Q: What surface does this antibody Fv cover on its target, a DUF6894 domain-containing protein from Methylobacterium?

Target: MPRYFFDTNDGLDFRDHIGCEFRDQAALRRGALKAITGLLAAGSEKCDSYSVVLQVRDEQDETIFVIRSVCQIDIQDKF

Starting design: VH: QVQLKQSGPGLVQPSQSLSITCTVSGFTRPAYDIHWVRQSPGKGLEWLGVITWTGTTNYNTPFTSRLSINKDNSKSQVFFKMNSLQSNDTAIYYCARMPNGPTDNGDYWGQGTLVTVSA VL: DILLTQSPVILSVSPGERVSFSCRASQSVKKDLHWYQQRTNGSPRLLIKYASLSIDGIPSRFSGSGSGTDFTLSINSVESEDIADYYCQQPGSGHLTFGAGTKLELK

Predicted starting complex, target first:
Amino acid sequence: MPRYFFDTNDGLDFRDHIGCEFRDQAALRRGALKAITGLLAAGSEKCDSYSVVLQVRDEQDETIFVIRSVCQIDIQDKF
Amino acid sequence: QVQLKQSGPGLVQPSQSLSITCTVSGFTRPAYDIHWVRQSPGKGLEWLGVITWTGTTNYNTPFTSRLSINKDNSKSQVFFKMNSLQSNDTAIYYCARMPNGPTDNGDYWGQGTLVTVSA
Amino acid sequence: DILLTQSPVILSVSPGERVSFSCRASQSVKKDLHWYQQRTNGSPRLLIKYASLSIDGIPSRFSGSGSGTDFTLSINSVESEDIADYYCQQPGSGHLTFGAGTKLELK
């Protein structure tokens, strides 16, 4: 199965050297979405505003797609 | 300050299992991988496997049948288990966080666990 | 797996001399190569990341160069505290590998 690498940046870069195998592009998209969603949730536990970019690379070091995400928690006065 | 602290037994009998816990503290970045490396006399450093921040595991080929790495994110703990130890598995075992990206300024190694497999 | 071949096995030098450590990869790793130092009874310590990038707290006498398959670690003036084993390591392709190491000793 092809191997893909999930690089992230949330203000600090993280280069994925390990990667993960995916059988097809649908599985890759689901895996990438699951990964960035988990990271966004973890980073947002301690910040009201957190953004992260996830870049998917193949074994030839070519970018396949990029996911850009932001979580912003707006606290209301009466909360 | 980031620390990796290892716990586990030092003396293991042949055919038994080795369990080591690596506890990570002081690290504020949510994405990090934990590697396991051993070192025996004359062999240098030998990579055993990794558990990634997404929970993916990757094992060095000779160990795939007897190595299991798991983690508990709520406790910041990584669990290393290797089955069927023999005398040639006597080594110092490390957990380590290695650099991830050009701006990553450091590595962090556990103190090492000397594992002796009695004859 | 990417094989890392380090040479020589042993370097014997006098204090103040310049030394170079060689690491060759069996296929291109681009700039993805790290250098580690291990003193007797110590854990490995990162010296150089991504072939040539410096690490905070590492003396400036340490430097790295190379890309692709051929890499060099250099110490421009060896000190007694530099007596150690030195390893190259590549982090990529799902399987990490270390070289077998080069021992630095004083004459």
């Amino acid at each position: 199965m092809p191997r893909y690498f999930f690089d992230t940046n949330d203000g600090l870069d993280f280069r994925d050297h390990i990667g993960c195998e995916f059988r097809d592009q649908a599985a890759l998209r689901r895996g990438a979405l699951k990964a960035i969603t988990g990271l966004l949730a973890a980073g947002s536990e301690k910040c009201d505003s957190y953004s992260v970019v996830l870049q998917v690379r193949d074994e030839q070091d070519e970018t396949i797609f990029v996911i850009r995400s932001v979580c912003q928690i707006d606290i209301q006065d009466k909360f | 300050q980031v620390q990796l602290k290892q716990s586990g037994p030092g003396l293991v009998q042949p055919s038994q299992s080795l369990s080591i816990t690596c506890t990570v503290s002081g690290f504020t970045r949510p994405a990090y991988d934990i590697h396991w490396v051993r070192q025996s006399p004359g062999k240098g450093l030998e990579w055993l496997g990794v558990i990634t921040w997404t929970g993916t595991t990757n094992y060095n080929t000779p160990f795939t049948s007897r190595l299991s790495i798991n983690k508990d994110n709520s406790k910041s703990q990584v669990f290393f288990k290797m089955n069927s130890l023999q005398s040639n598995d006597t080594a110092i075992y490390y957990c380590a966080r290695m650099p991830n990206g050009p701006t990553d300024n450091g590595d962090y190694w556990g103190q090492g666990t000397l594992v002796t497999v009695s004859a | 797996d990417i094989l890392l071949t380090q040479s020589p096995v042993i370097l014997s030098v006098s204090p103040g001399e310049r030394v170079s450590f060689s690491c060759r990869a069996s296929q291109s790793v681009k700039k993805d190569l790290h250098w580690y130092q291990q003193r007797t009874n110590g854990s490995p310590r990162l010296l150089i990341k991504y072939a040539s990038l410096s690490i905070d707290g590492i003396p400036s006498r340490f430097s790295g160069s190379g890309s692709g398959t051929d890499f060099t670690l250099s110490i421009n003036s060896v000190e007694s505290e530099d007596i150690a084993d030195y390893y190259c390591q590549q982090p990529g392709s799902g399987h990490l590998t270390f070289g077998a190491g080069t021992k630095l000793e004083l004459k």

A: Mainly the target's loop from Leu12 to Ile18, a helix face bearing Ala35, Leu39 and Ala42, and the outlying Asp61. Binder residues are marked HC (heavy chain) or LC (light chain) and numbered sequentially along each; unmarked residues are the target's. All structures and binding effects here are computed, with no experimental test. The baseline is the best design so far.

Q: HC Arg29 hydrogen-bonds to the backbone of Leu12 and Asp13 and rests against Leu12 and Phe14; HC Asn58 touches Ile18. Is HC Arg29Lys + HC Asn58Leu tolerated without loss of affinity?

A: Yes, predicted affinity is about unchanged, and the baseline stays. HC Lys29 lies against Asp10 and Leu12 without those bonds, HC Leu58 still touches Ile18, and HC Thr103 gains a bond to Asp13's backbone. Keeping a positive charge beside this acidic loop may be enough.

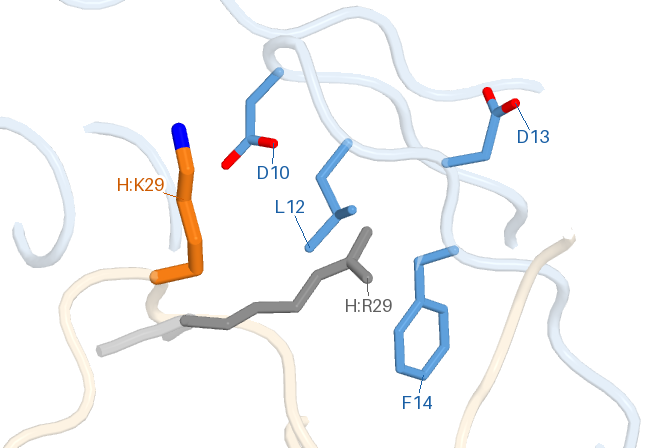
HC Arg29Lys near Asp10, Leu12, Asp13 and Phe14, with the old side chain gray, the new one orange and target residues blue. Here and below, any dashes link polar atoms that lie close in one sampled model; the text counts only contacts that most of the models share.

Q: Give me a call on HC Arg29Leu, replacing that same loop-bonding arginine: keep, cut, or indifferent?

A: Cut; predicted binding worsens. The variant has no reliable placement on the target. Leucine offers neither charge nor side-chain hydrogen bonds, which probably matters here.

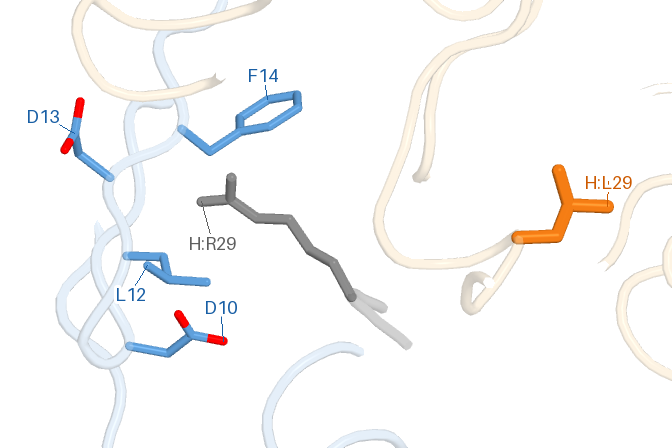
HC Arg29Leu, overlaid on the baseline pose, near Asp10, Leu12, Asp13 and Phe14.

Q: Does HC Arg29Val, at the same contact with Leu12, Asp13 and Phe14, make this binder stickier?

A: No, it is predicted to be less sticky, and its docking is uncertain. Valine is nonpolar and presumably too short to reach the loop backbone.

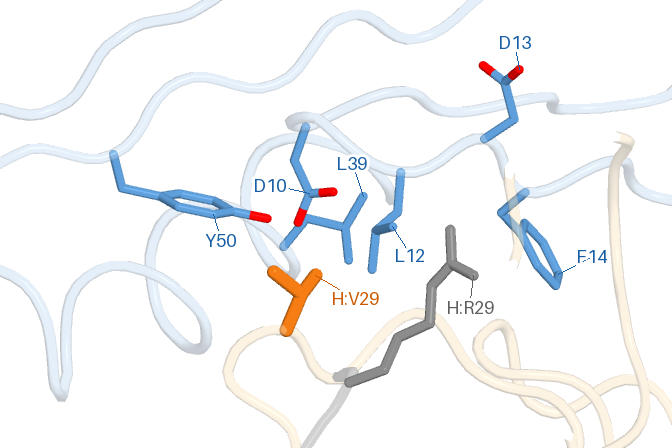
HC Arg29Val near Asp10, Leu12, Asp13 and Phe14.

Q: LC Ser93 pairs backbone to backbone with His17. What happens to binding with HC Arg29Phe + LC Ser93Val, which also replaces the loop-bonding arginine?

A: It probably deteriorates, and the model settles on no dependable arrangement. Either swap could be responsible, though the result fits the other nonpolar replacements of HC Arg29.

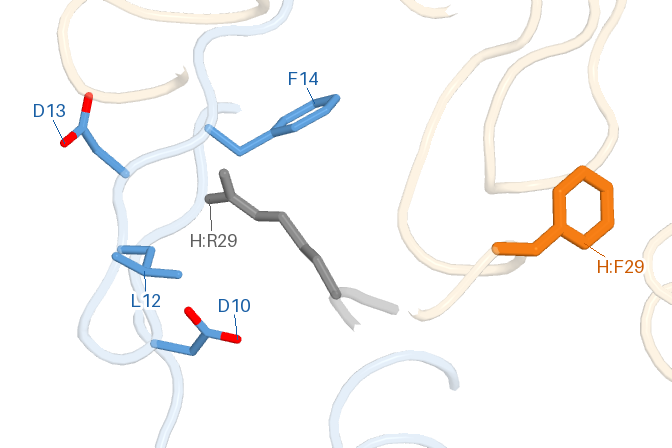
HC Arg29Phe, overlaid on the baseline pose, near Asp10, Leu12, Asp13 and Phe14.

Q: HC Pro102, in CDR-H3, makes no lasting target contact. Is HC Pro102Glu tolerated?

A: Yes, predicted affinity even improves, making this the baseline. The glutamate forms a salt bridge with Arg15, and both its backbone and that of HC Thr103 bond to Asp13, although LC Tyr50 stops leaning on His17. The added charge and the backbone NH that proline lacks could both help.

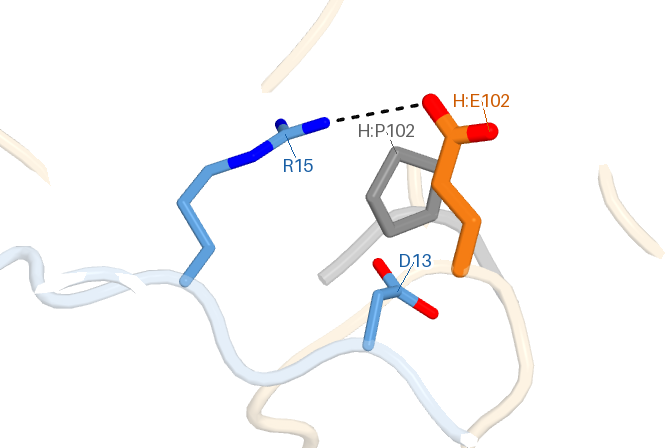
HC Pro102Glu near Asp13 and Arg15.

Q: HC Tyr32 only grazes Phe14. Keep, cut, or indifferent on HC Tyr32Met?

A: Cut; modelled binding worsens. Methionine grazes Phe14 too, so the contacts don't explain the loss.

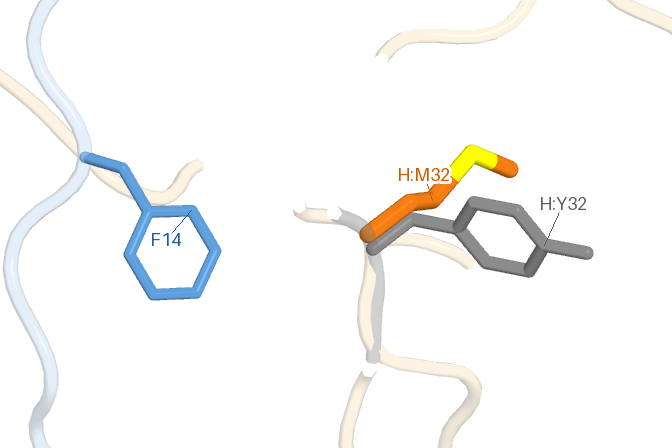
HC Tyr32Met near Phe14.

Q: In this baseline, HC Arg29 still bonds to the backbone of Leu12 and Asp13 and touches Leu12. Does HC Arg29Leu make it stickier?

A: No, less sticky by prediction, again without a trustworthy pose. The added CDR-H3 bonds apparently cannot replace the arginine.

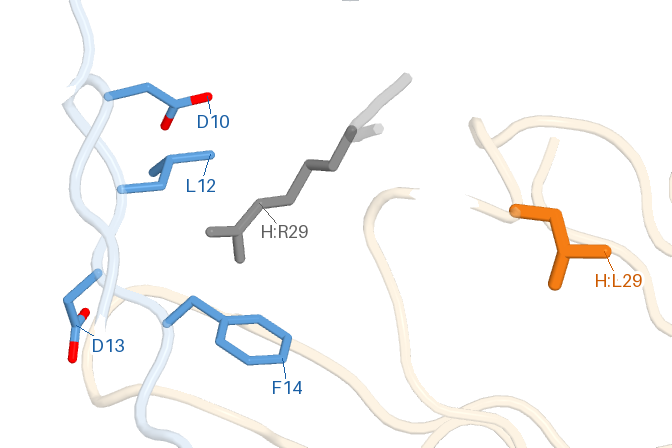
HC Arg29Leu, overlaid on the baseline pose, near Asp10, Leu12, Asp13 and Phe14.

Q: HC Val50 sits against Ile18. What happens with HC Val50Leu?

A: Binding probably deteriorates. Leucine still meets Ile18, and some contacts appear elsewhere, but Arg15 loses its backbone pairing with HC Asn100 and its salt bridge with LC Asp32. The longer side chain may nudge the loop out of position.

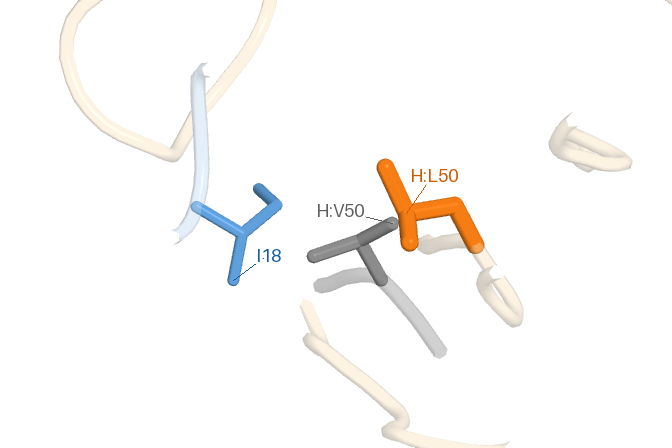
HC Val50Leu near Ile18.

Q: HC Ala31 touches Phe14. Is HC Ala31Tyr tolerated?

A: No, affinity is predicted to drop. Tyrosine reaches Leu39 as well, but HC Pro30 loses that contact, and HC Arg29 trades its bond to Asp13's backbone for a salt bridge with Asp10. The ring seems to crowd its neighbors.

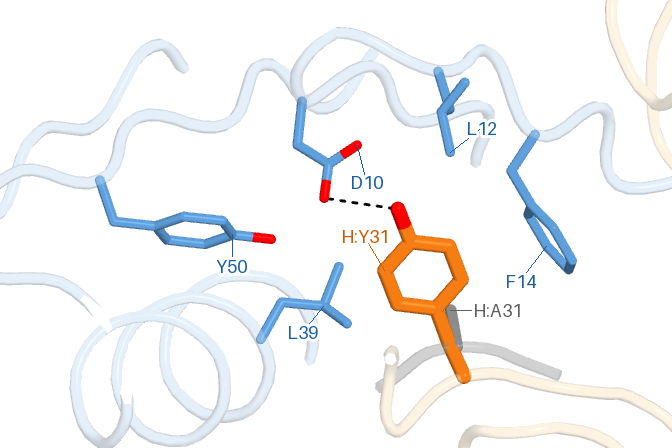
HC Ala31Tyr near Asp10, Leu12, Phe14 and Leu39.

Q: HC Thr56 brushes Gly19 and Cys20, while HC Thr103 bonds to both backbone and side chain of Asp13. Your call on HC Thr56Val + HC Thr103Val?

A: Cut; computed binding worsens, and the placement becomes unreliable. Valine resembles threonine in shape but lacks its hydroxyl. Losing that beside Asp13 is a plausible cause, though neither swap is isolated.

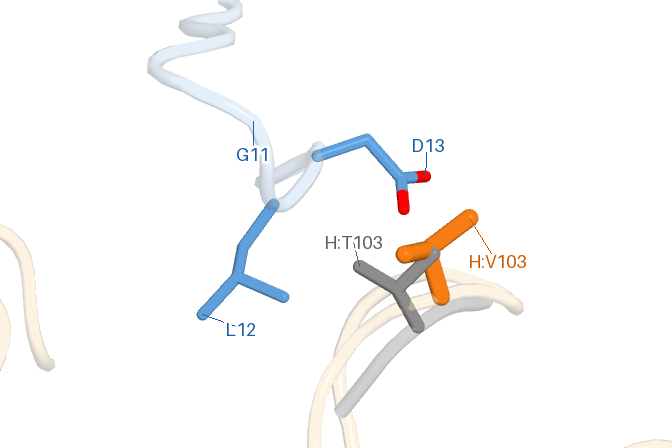
HC Thr103Val near Gly11, Leu12 and Asp13.

Q: LC Pro91 rests against His17. Does LC Pro91Ile make the binder stickier?

A: Yes, stickier in the prediction, so it joins the baseline. Isoleucine keeps the contact and adds a hydrogen bond from its backbone to His17. Removing proline's constraint may allow this, apparently outweighing the lost links of LC Asp32 to Arg15 and LC Gly94 to His17.

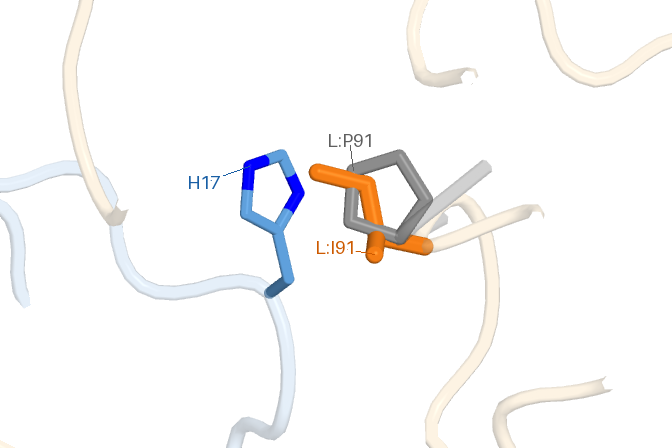
LC Pro91Ile near His17.

Q: HC Asp33 lies against Phe14, while HC Tyr32, HC Thr54 and LC Ser93 skim Phe14, Ala35 and His17, respectively. What happens with HC Tyr32Phe + HC Asp33Arg + HC Thr54Ala + LC Ser93Ala?

A: Binding probably deteriorates sharply. HC Arg33 forms a salt bridge with Asp16 and HC Ala54 meets Ala35, but the other swapped residues lose touch. The binder shifts, and HC Arg29 loses its backbone bonds and Phe14. That displacement likely costs more than the bridge returns, whichever swap causes it.

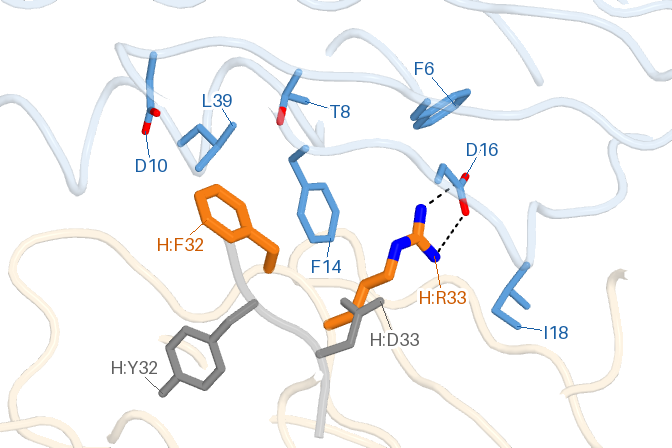
HC Asp33Arg + HC Tyr32Phe near Thr8, Phe14, Asp16 and Ile18.

Q: LC Tyr50 hydrogen-bonds to His17. Is LC Tyr50Thr tolerated?

A: No, predicted affinity falls. Threonine makes no stable target contact, presumably being too short to border His17.

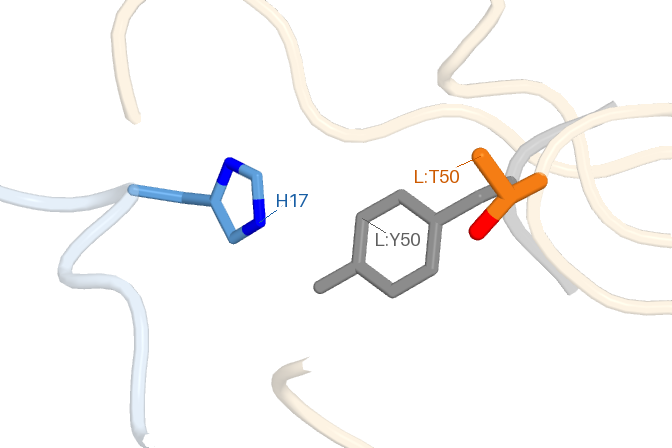
LC Tyr50Thr near His17.

Q: HC Arg29 holds the Leu12 to Phe14 stretch, HC Ala31 and HC Asp33 touch Phe14, and LC Ile91 touches and bonds to His17. Keep or cut HC Arg29Lys + HC Ala31Val + HC Asp33Trp + LC Ile91Leu?

A: Cut; binding is expected to worsen. HC Lys29 bonds to Asp10's backbone, HC Val31 adds Leu39, HC Trp33 spans Phe14, Asp16 and Ile18, and LC Leu91 preserves the His17 contacts. However, HC Trp53 loses Thr8 and Phe14, and HC Thr52 loses Ile18. The combined bulk may displace CDR-H2.

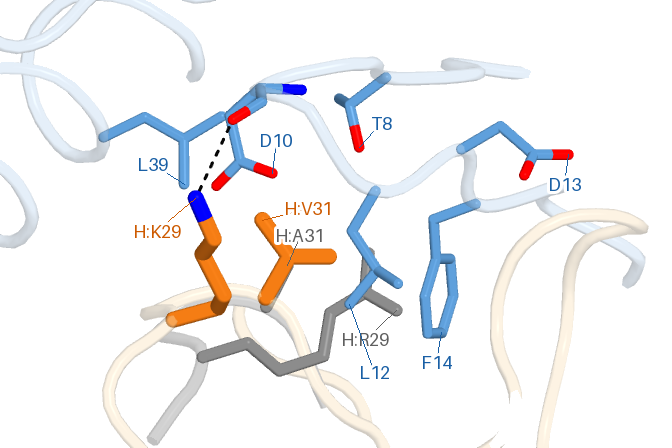
HC Arg29Lys + HC Ala31Val near Asp10, Leu12, Phe14 and Leu39.

Q: HC Thr52 touches Ile18, and LC Tyr50 bonds to His17. Does HC Thr52Asp + LC Tyr50Thr make the binder stickier?

A: No, it is predicted to be far less sticky. HC Asp52 keeps Ile18 but sits close to the like-charged Asp16, and LC Thr50 is out of contact. Backbone bonds from HC Asn100 to Arg15 and LC Ile91 to His17 vanish. Since LC Tyr50Thr alone does less harm, repulsion probably adds to the loss.

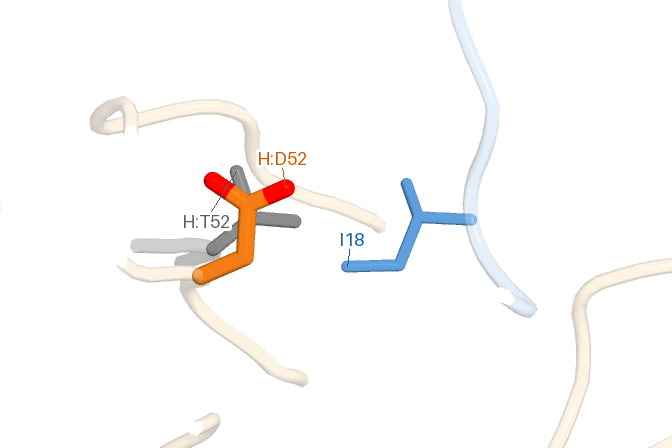
HC Thr52Asp near Ile18.

Q: HC Tyr32 grazes Phe14, HC Thr103 bonds to Asp13, and LC Asp32 and LC Tyr50 contact His17. What happens with HC Tyr32Leu + HC Thr103Ile + LC Asp32Arg + LC Tyr50Ser?

A: Binding probably deteriorates severely, with no credible pose to inspect. Polar partners of both Asp13 and His17 are replaced, and an arginine arrives near Arg15, so several causes are plausible.

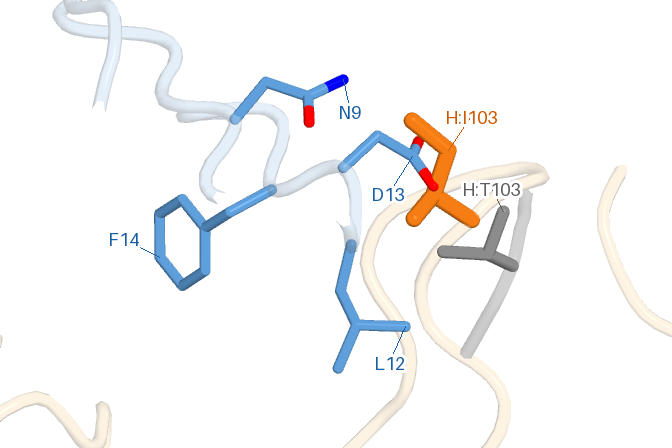
HC Thr103Ile, overlaid on the baseline pose, near Asn9, Leu12, Asp13 and Phe14.

Q: HC Asp33 touches Phe14, and LC Ile91 lies against His17, bonding through its backbone. Is HC Asp33Asn + LC Ile91Tyr tolerated?

A: Yes, and predicted affinity improves; both enter the baseline. Each retains its predecessor's contacts. HC Asn58 takes over Ile18 from HC Thr52, HC Thr103 gains Leu12, and LC Tyr50 loses its His17 bond, so that bond is evidently dispensable here. Removing a negative charge near Asp16 could help, as could a ring against His17, but the effects can't be separated.

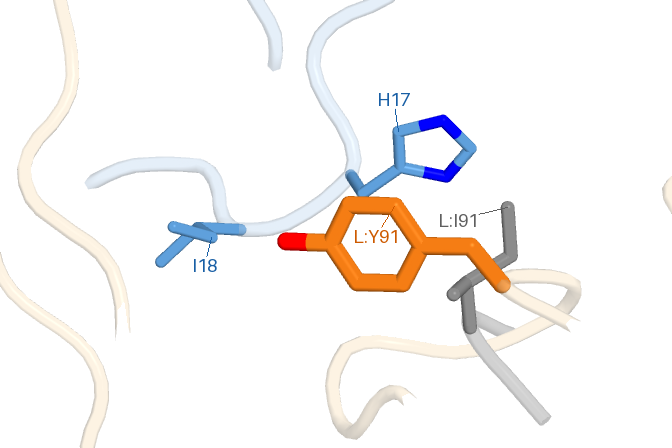
LC Ile91Tyr near His17 and Ile18.

Q: HC Asn58 touches Ile18, and HC Asn100 touches Phe14 and bonds to Arg15's backbone. LC Ala51 has no regular contact, and LC Gly94 brushes His17. Your call on HC Asn58Ser + HC Asn100Glu + LC Ala51Val + LC Gly94Ser?

A: Keep them all; modelled binding improves. HC Ser58 holds Ile18, which HC Thr52 regains. HC Glu100 retains Phe14 and the backbone pairing with Arg15 but loses asparagine's side-chain bond. LC Val51 stays clear, and LC Ser94 skims His17 and Ile18. These small changes don't clearly explain the gain or single out a swap.

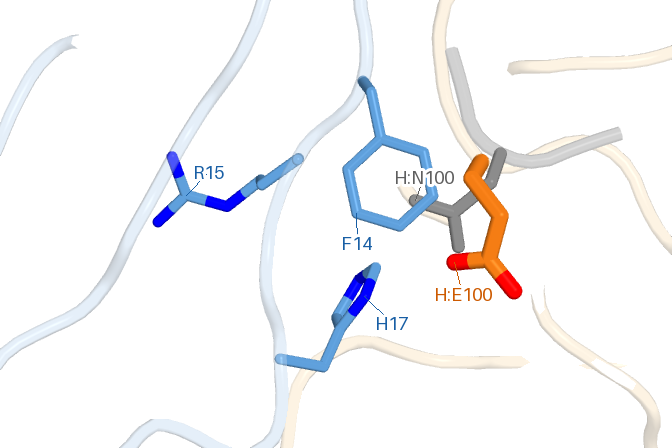
HC Asn100Glu near Phe14, Arg15 and His17.

Q: Which design comes out best?

A: That last variant, predicted to bind far better than the start, with a confidently modelled interface. It carries HC Asp33Asn + HC Asn58Ser + HC Asn100Glu + HC Pro102Glu + LC Ala51Val + LC Pro91Tyr + LC Gly94Ser.

Final design: VH: QVQLKQSGPGLVQPSQSLSITCTVSGFTRPAYNIHWVRQSPGKGLEWLGVITWTGTTSYNTPFTSRLSINKDNSKSQVFFKMNSLQSNDTAIYYCARMPEGETDNGDYWGQGTLVTVSA VL: DILLTQSPVILSVSPGERVSFSCRASQSVKKDLHWYQQRTNGSPRLLIKYVSLSIDGIPSRFSGSGSGTDFTLSINSVESEDIADYYCQQYGSSHLTFGAGTKLELK

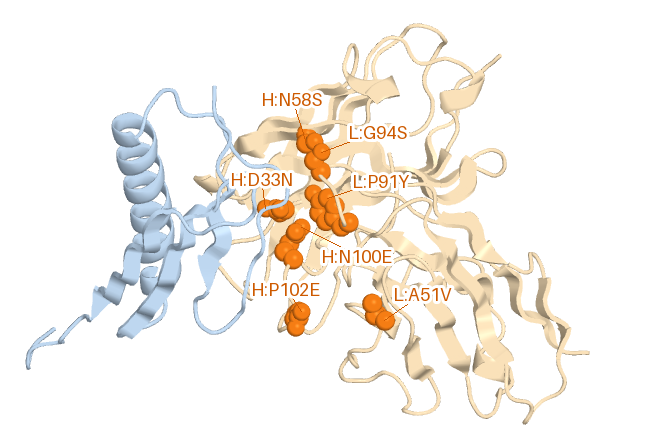
The whole final complex, with the target pale blue, the binder pale orange and side chains that differ from the start as orange spheres.

Q: What does this target want from a binder?

A: The predictions favor polar partners along its loop: a long, positive side chain at HC 29 beside Asp10 and Asp13, and threonine at HC 103 for Asp13. They favor replacing proline with glutamate at HC 102, whose backbone bond persists in the final design while its salt bridge does not, and with isoleucine or tyrosine at LC 91, against His17. HC Pro30 and HC Trp53 cover the hydrophobic helix face, compact residues at HC 50, 52 and 58 surround Ile18, and LC Lys30 pairs with Asp61.

They favor keeping the tyrosines at HC 32 and LC 50, and they disfavor nonpolar residues at HC 29 and extra bulk at HC 31 or HC 50. Less certainly, because the swaps come in groups, they disfavor large residues at HC 33, nonpolar ones at HC 103, and negative charge at HC 52, beside Asp16.